User: The target is transcription and mRNA export factor ENY2.

Target sequence: MVVSKMNKDAQMRAAINQKLIETGERERLKELLRAKLIECGWKDQLKAHCKEVIKEKGLEHVTVDDLVAEITPKGRALVPDSVKKELLQRIRTFLAQHASL

Starting binder: QLEKEIKKLRRLIKELKEFEKEIIEEMEELLKKGGPGNDPEGEFEQIIIDNLIPEVFFEFMMDYLKEMEEEIEEEEKKKKKQ

Co-folded model of the target and the binder:
Amino acid sequence: MVVSKMNKDAQMRAAINQKLIETGERERLKELLRAKLIECGWKDQLKAHCKEVIKEKGLEHVTVDDLVAEITPKGRALVPDSVKKELLQRIRTFLAQHASL
Amino acid sequence: QLEKEIKKLRRLIKELKEFEKEIIEEMEELLKKGGPGNDPEGEFEQIIIDNLIPEVFFEFMMDYLKEMEEEIEEEEKKKKKQ
């Protein structure tokens, strides 16, 4: 049974994630990401990609897989490093404030 | 014909929400697999960020599909009034 591979590190990481949720920090991080992606034009680029996929396949034939496959690789590459760095710094600050981790 | 397109868009939105739920559950399982010995300078923090990025993607994608649905509905109303 693979359950025996579950360790205290996994439990600690789950506790950290739960604390992010309980304190509202996860929502604040998501709001920051959303705002930055709108500001840099990423949201508009995503819309253009979705529109193009639908135009090429035809609305009646397009699937969720078609939409996700075209967008996910480009979307990850287009998130600016400055945005990721700012999110990283906020997570590190959060972790330092909750030293019982 | 416009009605068919509206129904398709609503179905896509519903299916996209279900797909998002699957992805979020999968990413939460990835968070559990990390360890202190495998966390060189922000690997865990990076996984947290990678968890947030798909959620925003799906939000924007669903916003676009809803905007498209609204545009088609407005065209339908305009066509009926003409």
């Amino acid at each position: 049974m693979v359950v025996s591979k579950m360790n205290k590190d996994a439990q600690m990481r789950a506790a950290i994630n739960q604390k992010l949720i309980e304190t509202g920090e996860r929502e604040r991080l998501k709001e920051l990401l959303r705002a930055k992606l709108i500001e840099c034009g990423w949201k508009d680029q995503l819309k253009a990609h979705c529109k193009e996929v639908i135009k090429e396949k035809g609305l009646e034939h397009v699937t969720v897989d078609d939409l996700v496959a075209e967008i996910t690789p480009k979307g990850r590459a287009l998130v600016p490093d400055s945005v990721k760095k700012e999110l990283l710094q906020r997570i590190r600050t959060f972790l330092a404030q909750h030293a019982s981790l | 014909q416009l009605e068919k397109e509206i129904k398709k868009l609503r179905r896509l939105i519903k299916e996209l929400k279900e797909f998002e739920k699957e992805i979020i559950e999968e990413m939460e399982e990835l968070l559990k697999k990390g360890g202190p010995g495998n966390d060189p300078e922000g690997e865990f923090e990076q996984i947290i960020i990678d968890n947030l990025i798909p959620e925003v993607f799906f939000e924007f994608m669903m916003d676009y599909l809803k905007e498209m649905e609204e545009e088609i509905e407005e065209e339908e109303k305009k066509k009926k009034k003409q």

All structures and shifts in binding discussed here come from computation, and none has been checked by experiment.

What happens when the binder takes Leu12Ile, Glu41Lys, Leu52Lys and Phe57Asn?

Reply: Predicted affinity falls sharply, and the starting design remains the reference. There, Leu12 meets target Val62 and Thr63, Glu41 makes a backbone hydrogen bond with target Arg92, Leu52 rests against target Arg26 and Leu29, and Phe57 lies by target Trp42. The mutant cannot be placed reliably, so its contacts are unknown.

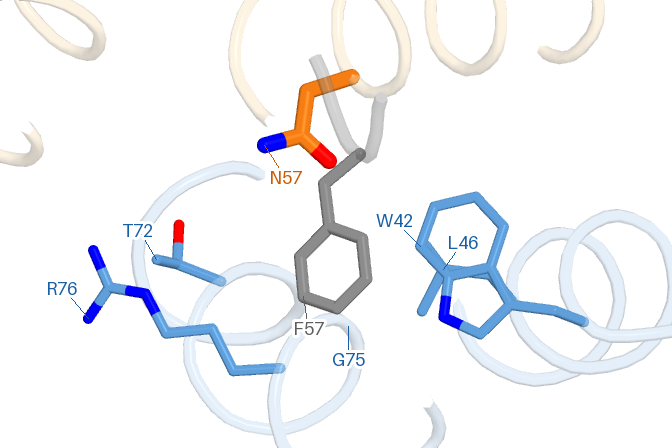
Phe57Asn near target Trp42, Thr72 and Arg76, with the old side chain gray, the new one orange and target residues blue. Throughout, dashed lines are the polar contacts of just the one model drawn; the description keeps to bonds found in a majority of the models.

User: What about Pro36Arg, Asn38Trp, Phe57Trp and Phe58Trp?

Reply: This mutant ranks far lower. Trp38 reaches target Met12, Arg13 and Ile16, but Arg36 finds no lasting partner, and Trp58 loses Phe58's contact with target Val68. Trp57 keeps target Trp42 while shifting toward Leu46 and Ile71. Adjacent tryptophans may be too bulky, though neither is tested alone.

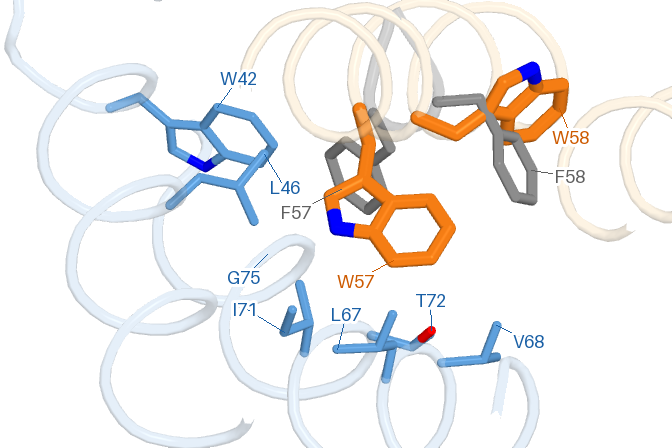
Phe57Trp and Phe58Trp near target Trp42, Leu46, Val68 and Ile71.

User: And Tyr64Trp alone?

Reply: Predicted affinity decreases. The larger ring keeps target Lys47, Cys50 and Lys51 and adds Ile54. Elsewhere, binder Asp63 loses its salt bridge to target Lys43, while binder Asp50 gains one to target Arg76. These trades do not clearly explain the decline.

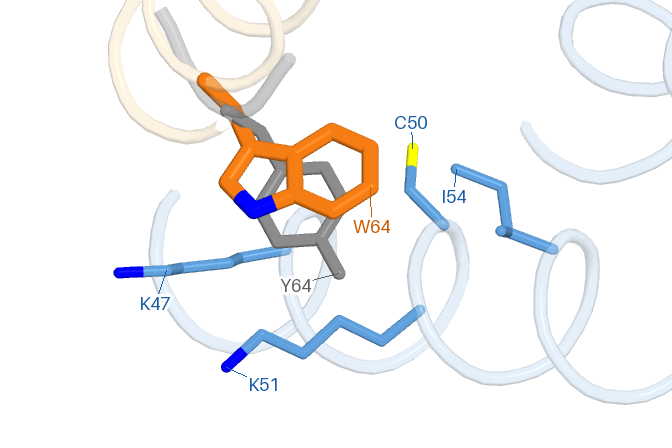
Tyr64Trp beside target Lys47, Cys50, Lys51 and Ile54.

User: How do Glu45Asp, Asn51His, Ile53Ala and Leu65Val fare?

Reply: The mutant ranks much lower, with no trustworthy bound structure. In the reference, Glu45 lies along target Leu88, Ile91, Arg92 and Leu95, and Ile53 meets target Val79; the other two positions are peripheral. Shortening those two contacting side chains could plausibly remove useful packing.

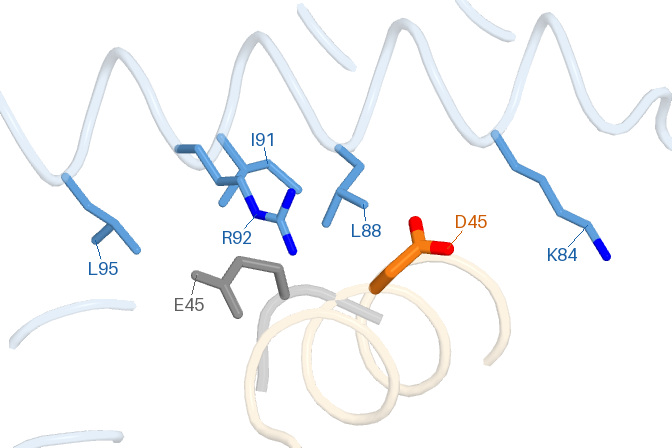
Glu45Asp, with the mutant overlaid on the reference pose, near target Leu88, Ile91 and Arg92.

User: What do Pro36Tyr and Met68Phe do?

Reply: Predicted affinity is essentially unchanged, so the reference stays. Phe68 touches target Ile54 just as methionine does, exchanging one hydrophobic side chain for another. Pro36 only grazes target Arg13, and Tyr36 makes no consistent contact.

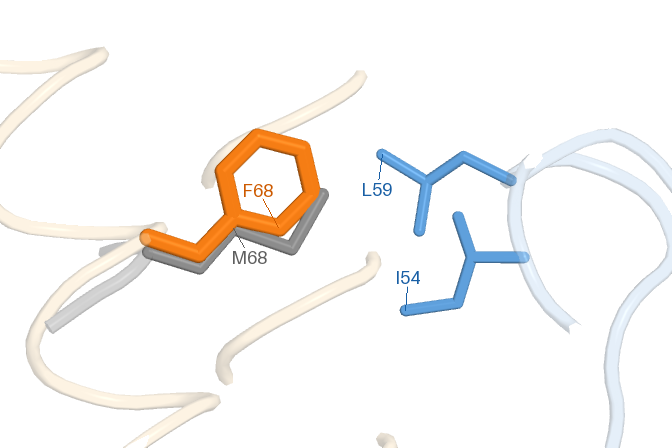
Met68Phe near target Ile54 and Leu59.

User: What about Leu52Asn?

Reply: Predicted affinity drops steeply. Leucine's contacts with target Arg26 and Leu29 disappear, and asparagine touches only target Lys30. A new salt bridge from binder Glu28 to target Arg26 does not compensate. A short polar amide probably suits this largely hydrophobic patch poorly.

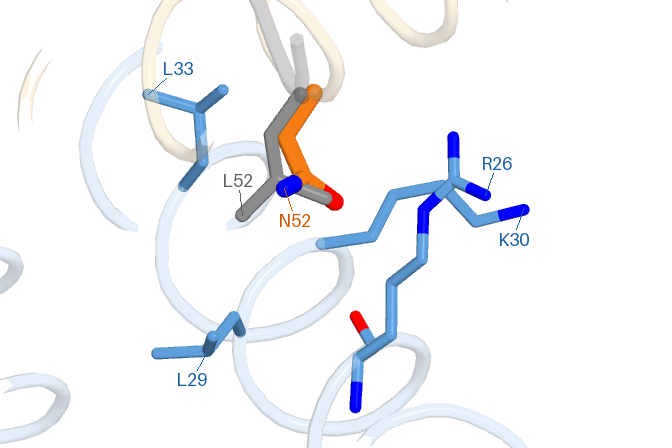
Leu52Asn among target Arg26, Leu29, Lys30 and Leu33.

User: And Gly35Gln?

Reply: It ranks about level with the reference and is not kept. This loop glycine only brushes target Arg13, and glutamine finds no stable partner, so little changes at the interface.

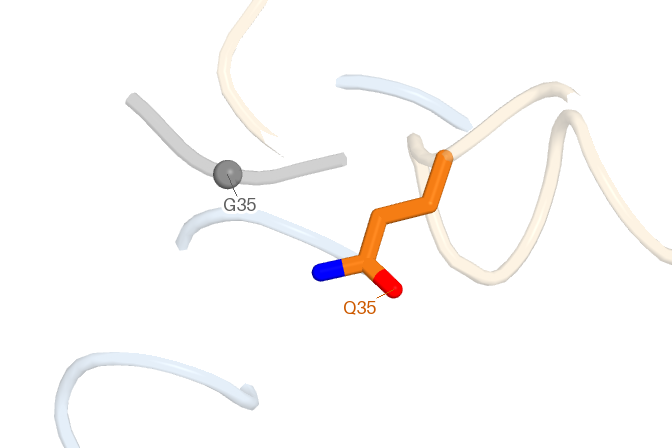
Gly35Gln, with the old binder overlaid on the new pose and no target residue close enough to draw.

User: What comes of Leu52Arg with Ile53Pro?

Reply: Predicted affinity decreases greatly, and the binding pose is unresolved. Arginine would put a positive charge near target Arg26 and Lys30, while proline replaces the residue touching target Val79 and may distort the binder's second helix. Either could be responsible.

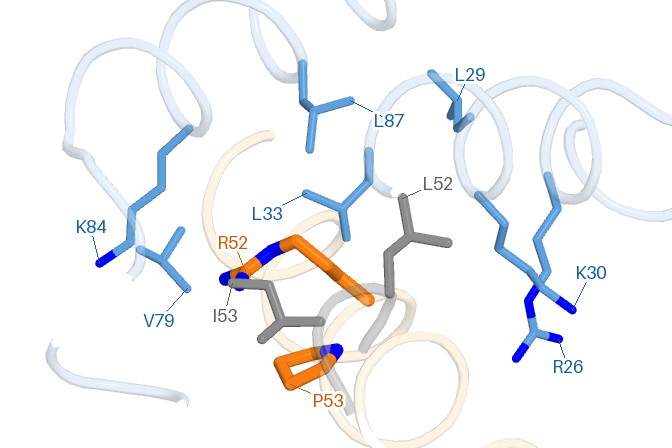
Leu52Arg and Ile53Pro near target Arg26, Leu29, Lys30 and Val79.

User: What about Phe57Gly?

Reply: Predicted affinity rises, and this mutant becomes the reference. Phenylalanine contacts target Trp42, Thr72, Gly75 and Arg76, whereas glycine hardly reaches the target. Binder Leu12, Phe58 and Met61, however, gain target Leu67, Ile71 and Leu46 respectively, although a few other contacts lapse. Removing the ring may let the helix settle closer, which would also fit the poor showing of the Trp57 mutant. The Asn57 mutant is uninformative, since it also alters Leu52 and two other positions.

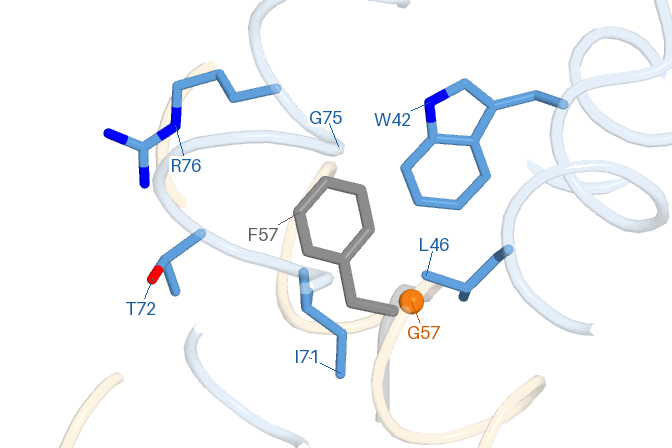
Phe57Gly near target Trp42, Leu46, Ile71 and Arg76.

User: How about Glu15Asp and Phe19Lys on that background?

Reply: The pair ranks higher and is carried forward. In the first helix, Asp15 keeps glutamate's contact with target Val64. Position 19 trades a hydrophobic contact with target Val68 for a salt bridge to target Asp65. That charge pairing is a plausible cause, though the substitutions are not separated.

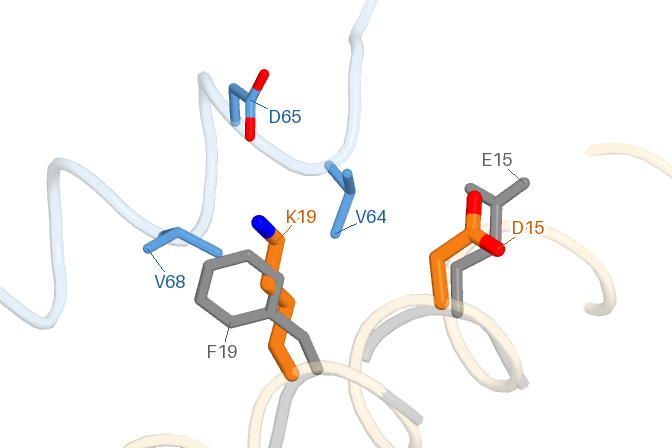
Phe19Lys and Glu15Asp near target Val64, Asp65 and Val68.

User: What do Pro36Val, Glu41Gly, Gly42Glu and Ile48Phe give?

Reply: Predicted affinity increases, and all four enter the reference. Ile48 touches only target Ile91, while Phe48 spans target Leu20, Arg26, Leu29 and Ile91, suggesting room for a larger hydrophobic group. Val36, Gly41 and Glu42 make little or no contact. They could still reshape the loop and the start of the second helix, so Phe48 cannot take sole credit.

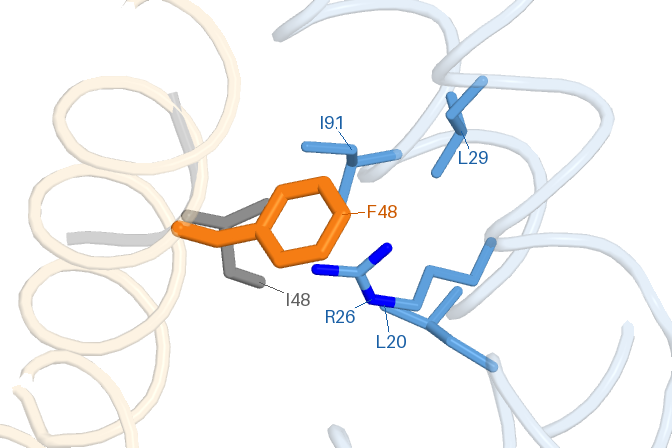
Ile48Phe among target Leu20, Arg26, Leu29 and Ile91.

User: And Gly34Val with Glu70Lys?

Reply: This mutant ranks lower. Val34 sits more firmly against target Arg13 than glycine does, binder Pro40 shifts from target Asp9 to Arg13, and position 70 stays unengaged. The contacts offer no clear explanation, though valine might strain the loop.

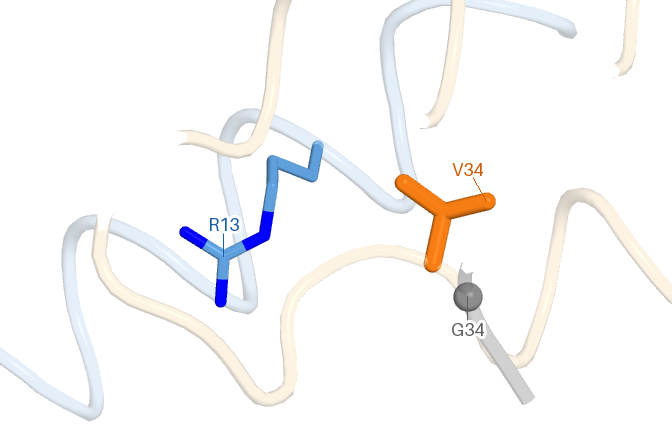
Gly34Val near target Arg13, with the old binder overlaid on the new pose.

User: What about Lys19Glu, Lys32Phe, Leu52Ile and Pro54Asp?

Reply: Predicted affinity falls a long way. Glu19 replaces the salt bridge to target Asp65 with a likely repulsion between negative charges, and Ile52 loses leucine's contact with target Leu33. Phe32 gains target Ala10 and Asp54 pairs with target Arg76, but these additions apparently cannot offset the losses.

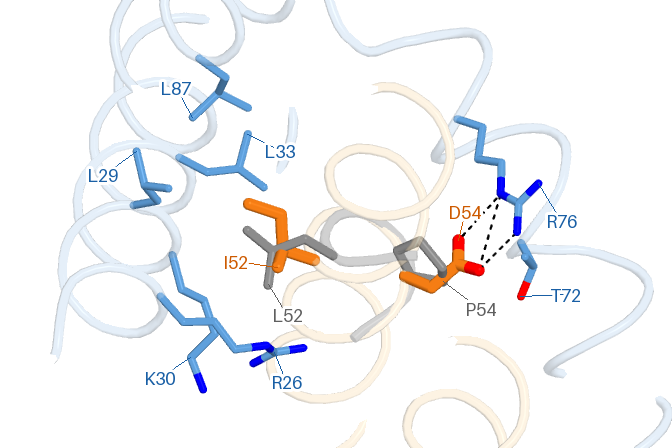
Leu52Ile and Pro54Asp near target Leu29, Lys30, Leu33 and Arg76.

User: How do Ile53Leu and Phe60Ala compare?

Reply: Together they rank far below the reference. Leu53 keeps target Trp42, Arg76 and Val79 but loses Leu33 and Lys84. Phe60 covers target Arg34, Leu37, Ile38, Trp42 and Lys43, whereas alanine reaches only Lys43 and Leu46. Both changes probably leave hydrophobic surface less well filled.

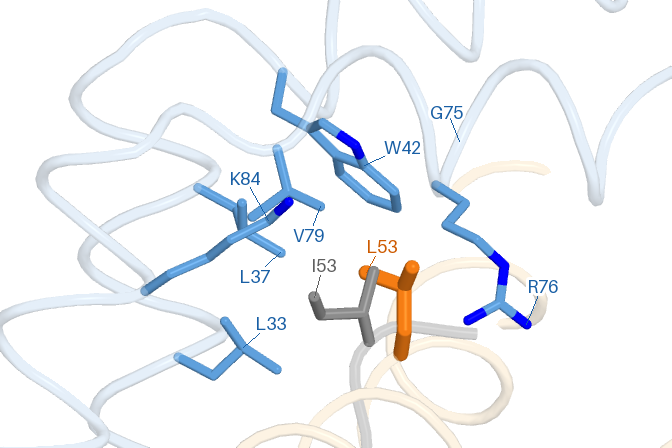
Ile53Leu near target Leu33, Trp42, Arg76, Val79 and Lys84.

User: What happens with Phe44Thr, Glu55Gln, Phe58Met and Glu59Gln?

Reply: Predicted affinity decreases. Phe44 spreads across target Arg13, Ile16, Asn17 and Leu20, but threonine retains just Ile16. The glutamines swap salt bridges with target Arg26, Lys30 and Arg34 for hydrogen bonds to the latter two. Met58 preserves the contacts with target Val68 and Ile71, so lost packing at 44 and lost charge are likelier causes.

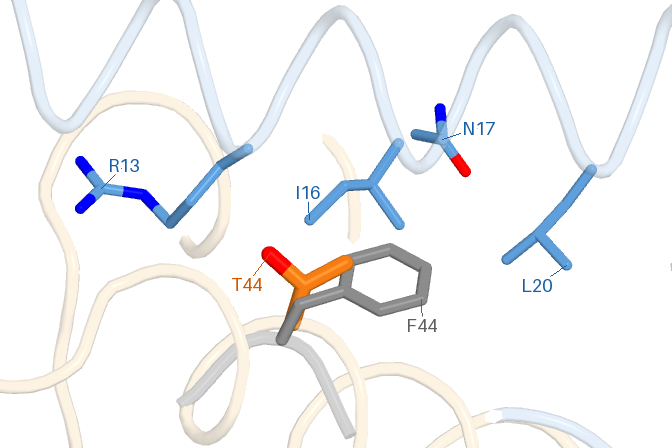
Phe44Thr beside target Arg13, Ile16, Asn17 and Leu20.

User: And Phe44Trp with Leu52Val?

Reply: The mutant ranks lower. Trp44 gains target Ile91 but loses Asn17, while the shorter Val52 keeps target Lys30 and Leu33 but misses Leu29. That echoes the loss with Asn52, although the tryptophan may contribute too.

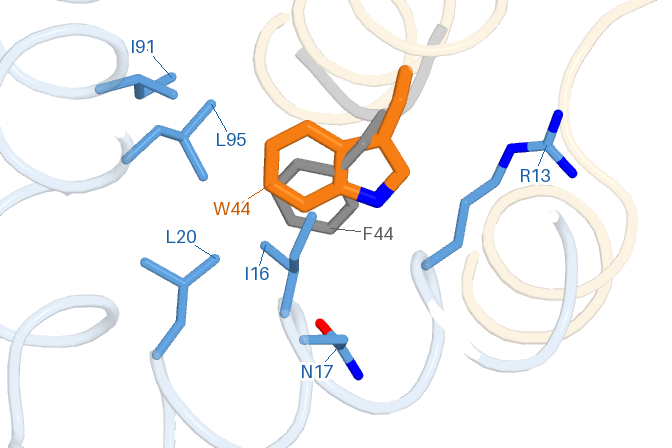
Phe44Trp near target Arg13, Ile16, Leu20 and Ile91.

User: Which design comes out best, and what does this target want?

Reply: The best carries Glu15Asp, Phe19Lys, Pro36Val, Glu41Gly, Gly42Glu, Ile48Phe and Phe57Gly. It ranks far above the start, with a confidently modelled interface.

Final binder: QLEKEIKKLRRLIKDLKEKEKEIIEEMEELLKKGGVGNDPGEEFEQIFIDNLIPEVGFEFMMDYLKEMEEEIEEEEKKKKKQ

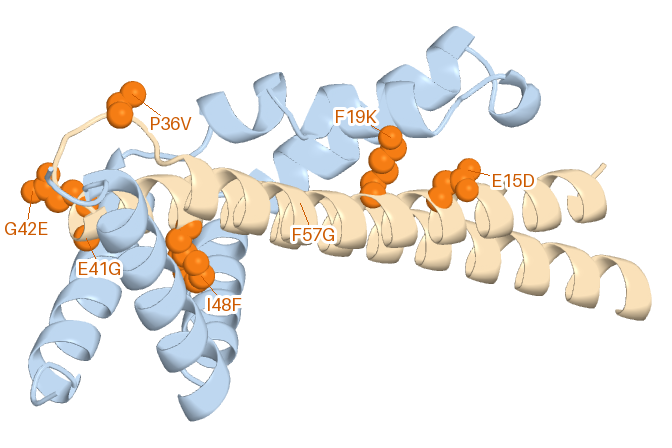
The final complex, with the target pale blue, the binder pale orange and side chains that differ from the start as orange spheres.

The predictions favor a hydrophobic face along the binder's second helix. Phe44 and Phe48 cover the region around target Ile16, Leu20 and Ile91, Leu52 and Ile53 meet target Leu29, Leu33 and Val79, and Phe60 lies against target Leu37, Ile38 and Trp42. Bulk is not always rewarded: glycine outranks phenylalanine at binder position 57, and tyrosine outranks tryptophan at 64.

Around that face, the predictions favor complementary charges, with binder Lys19 opposite target Asp65, and binder Glu55 and Glu59 opposite target Arg26, Lys30 and Arg34. Binder positions 35, 36 and 68 appear tolerant.

The clearest thing to avoid is a polar replacement for Leu52. Mutants that shrink Phe44 or Phe60, replace Ile53, put tryptophans at 57 and 58, or place an acid at 19 also rank lower, though those warnings rest on combined substitutions.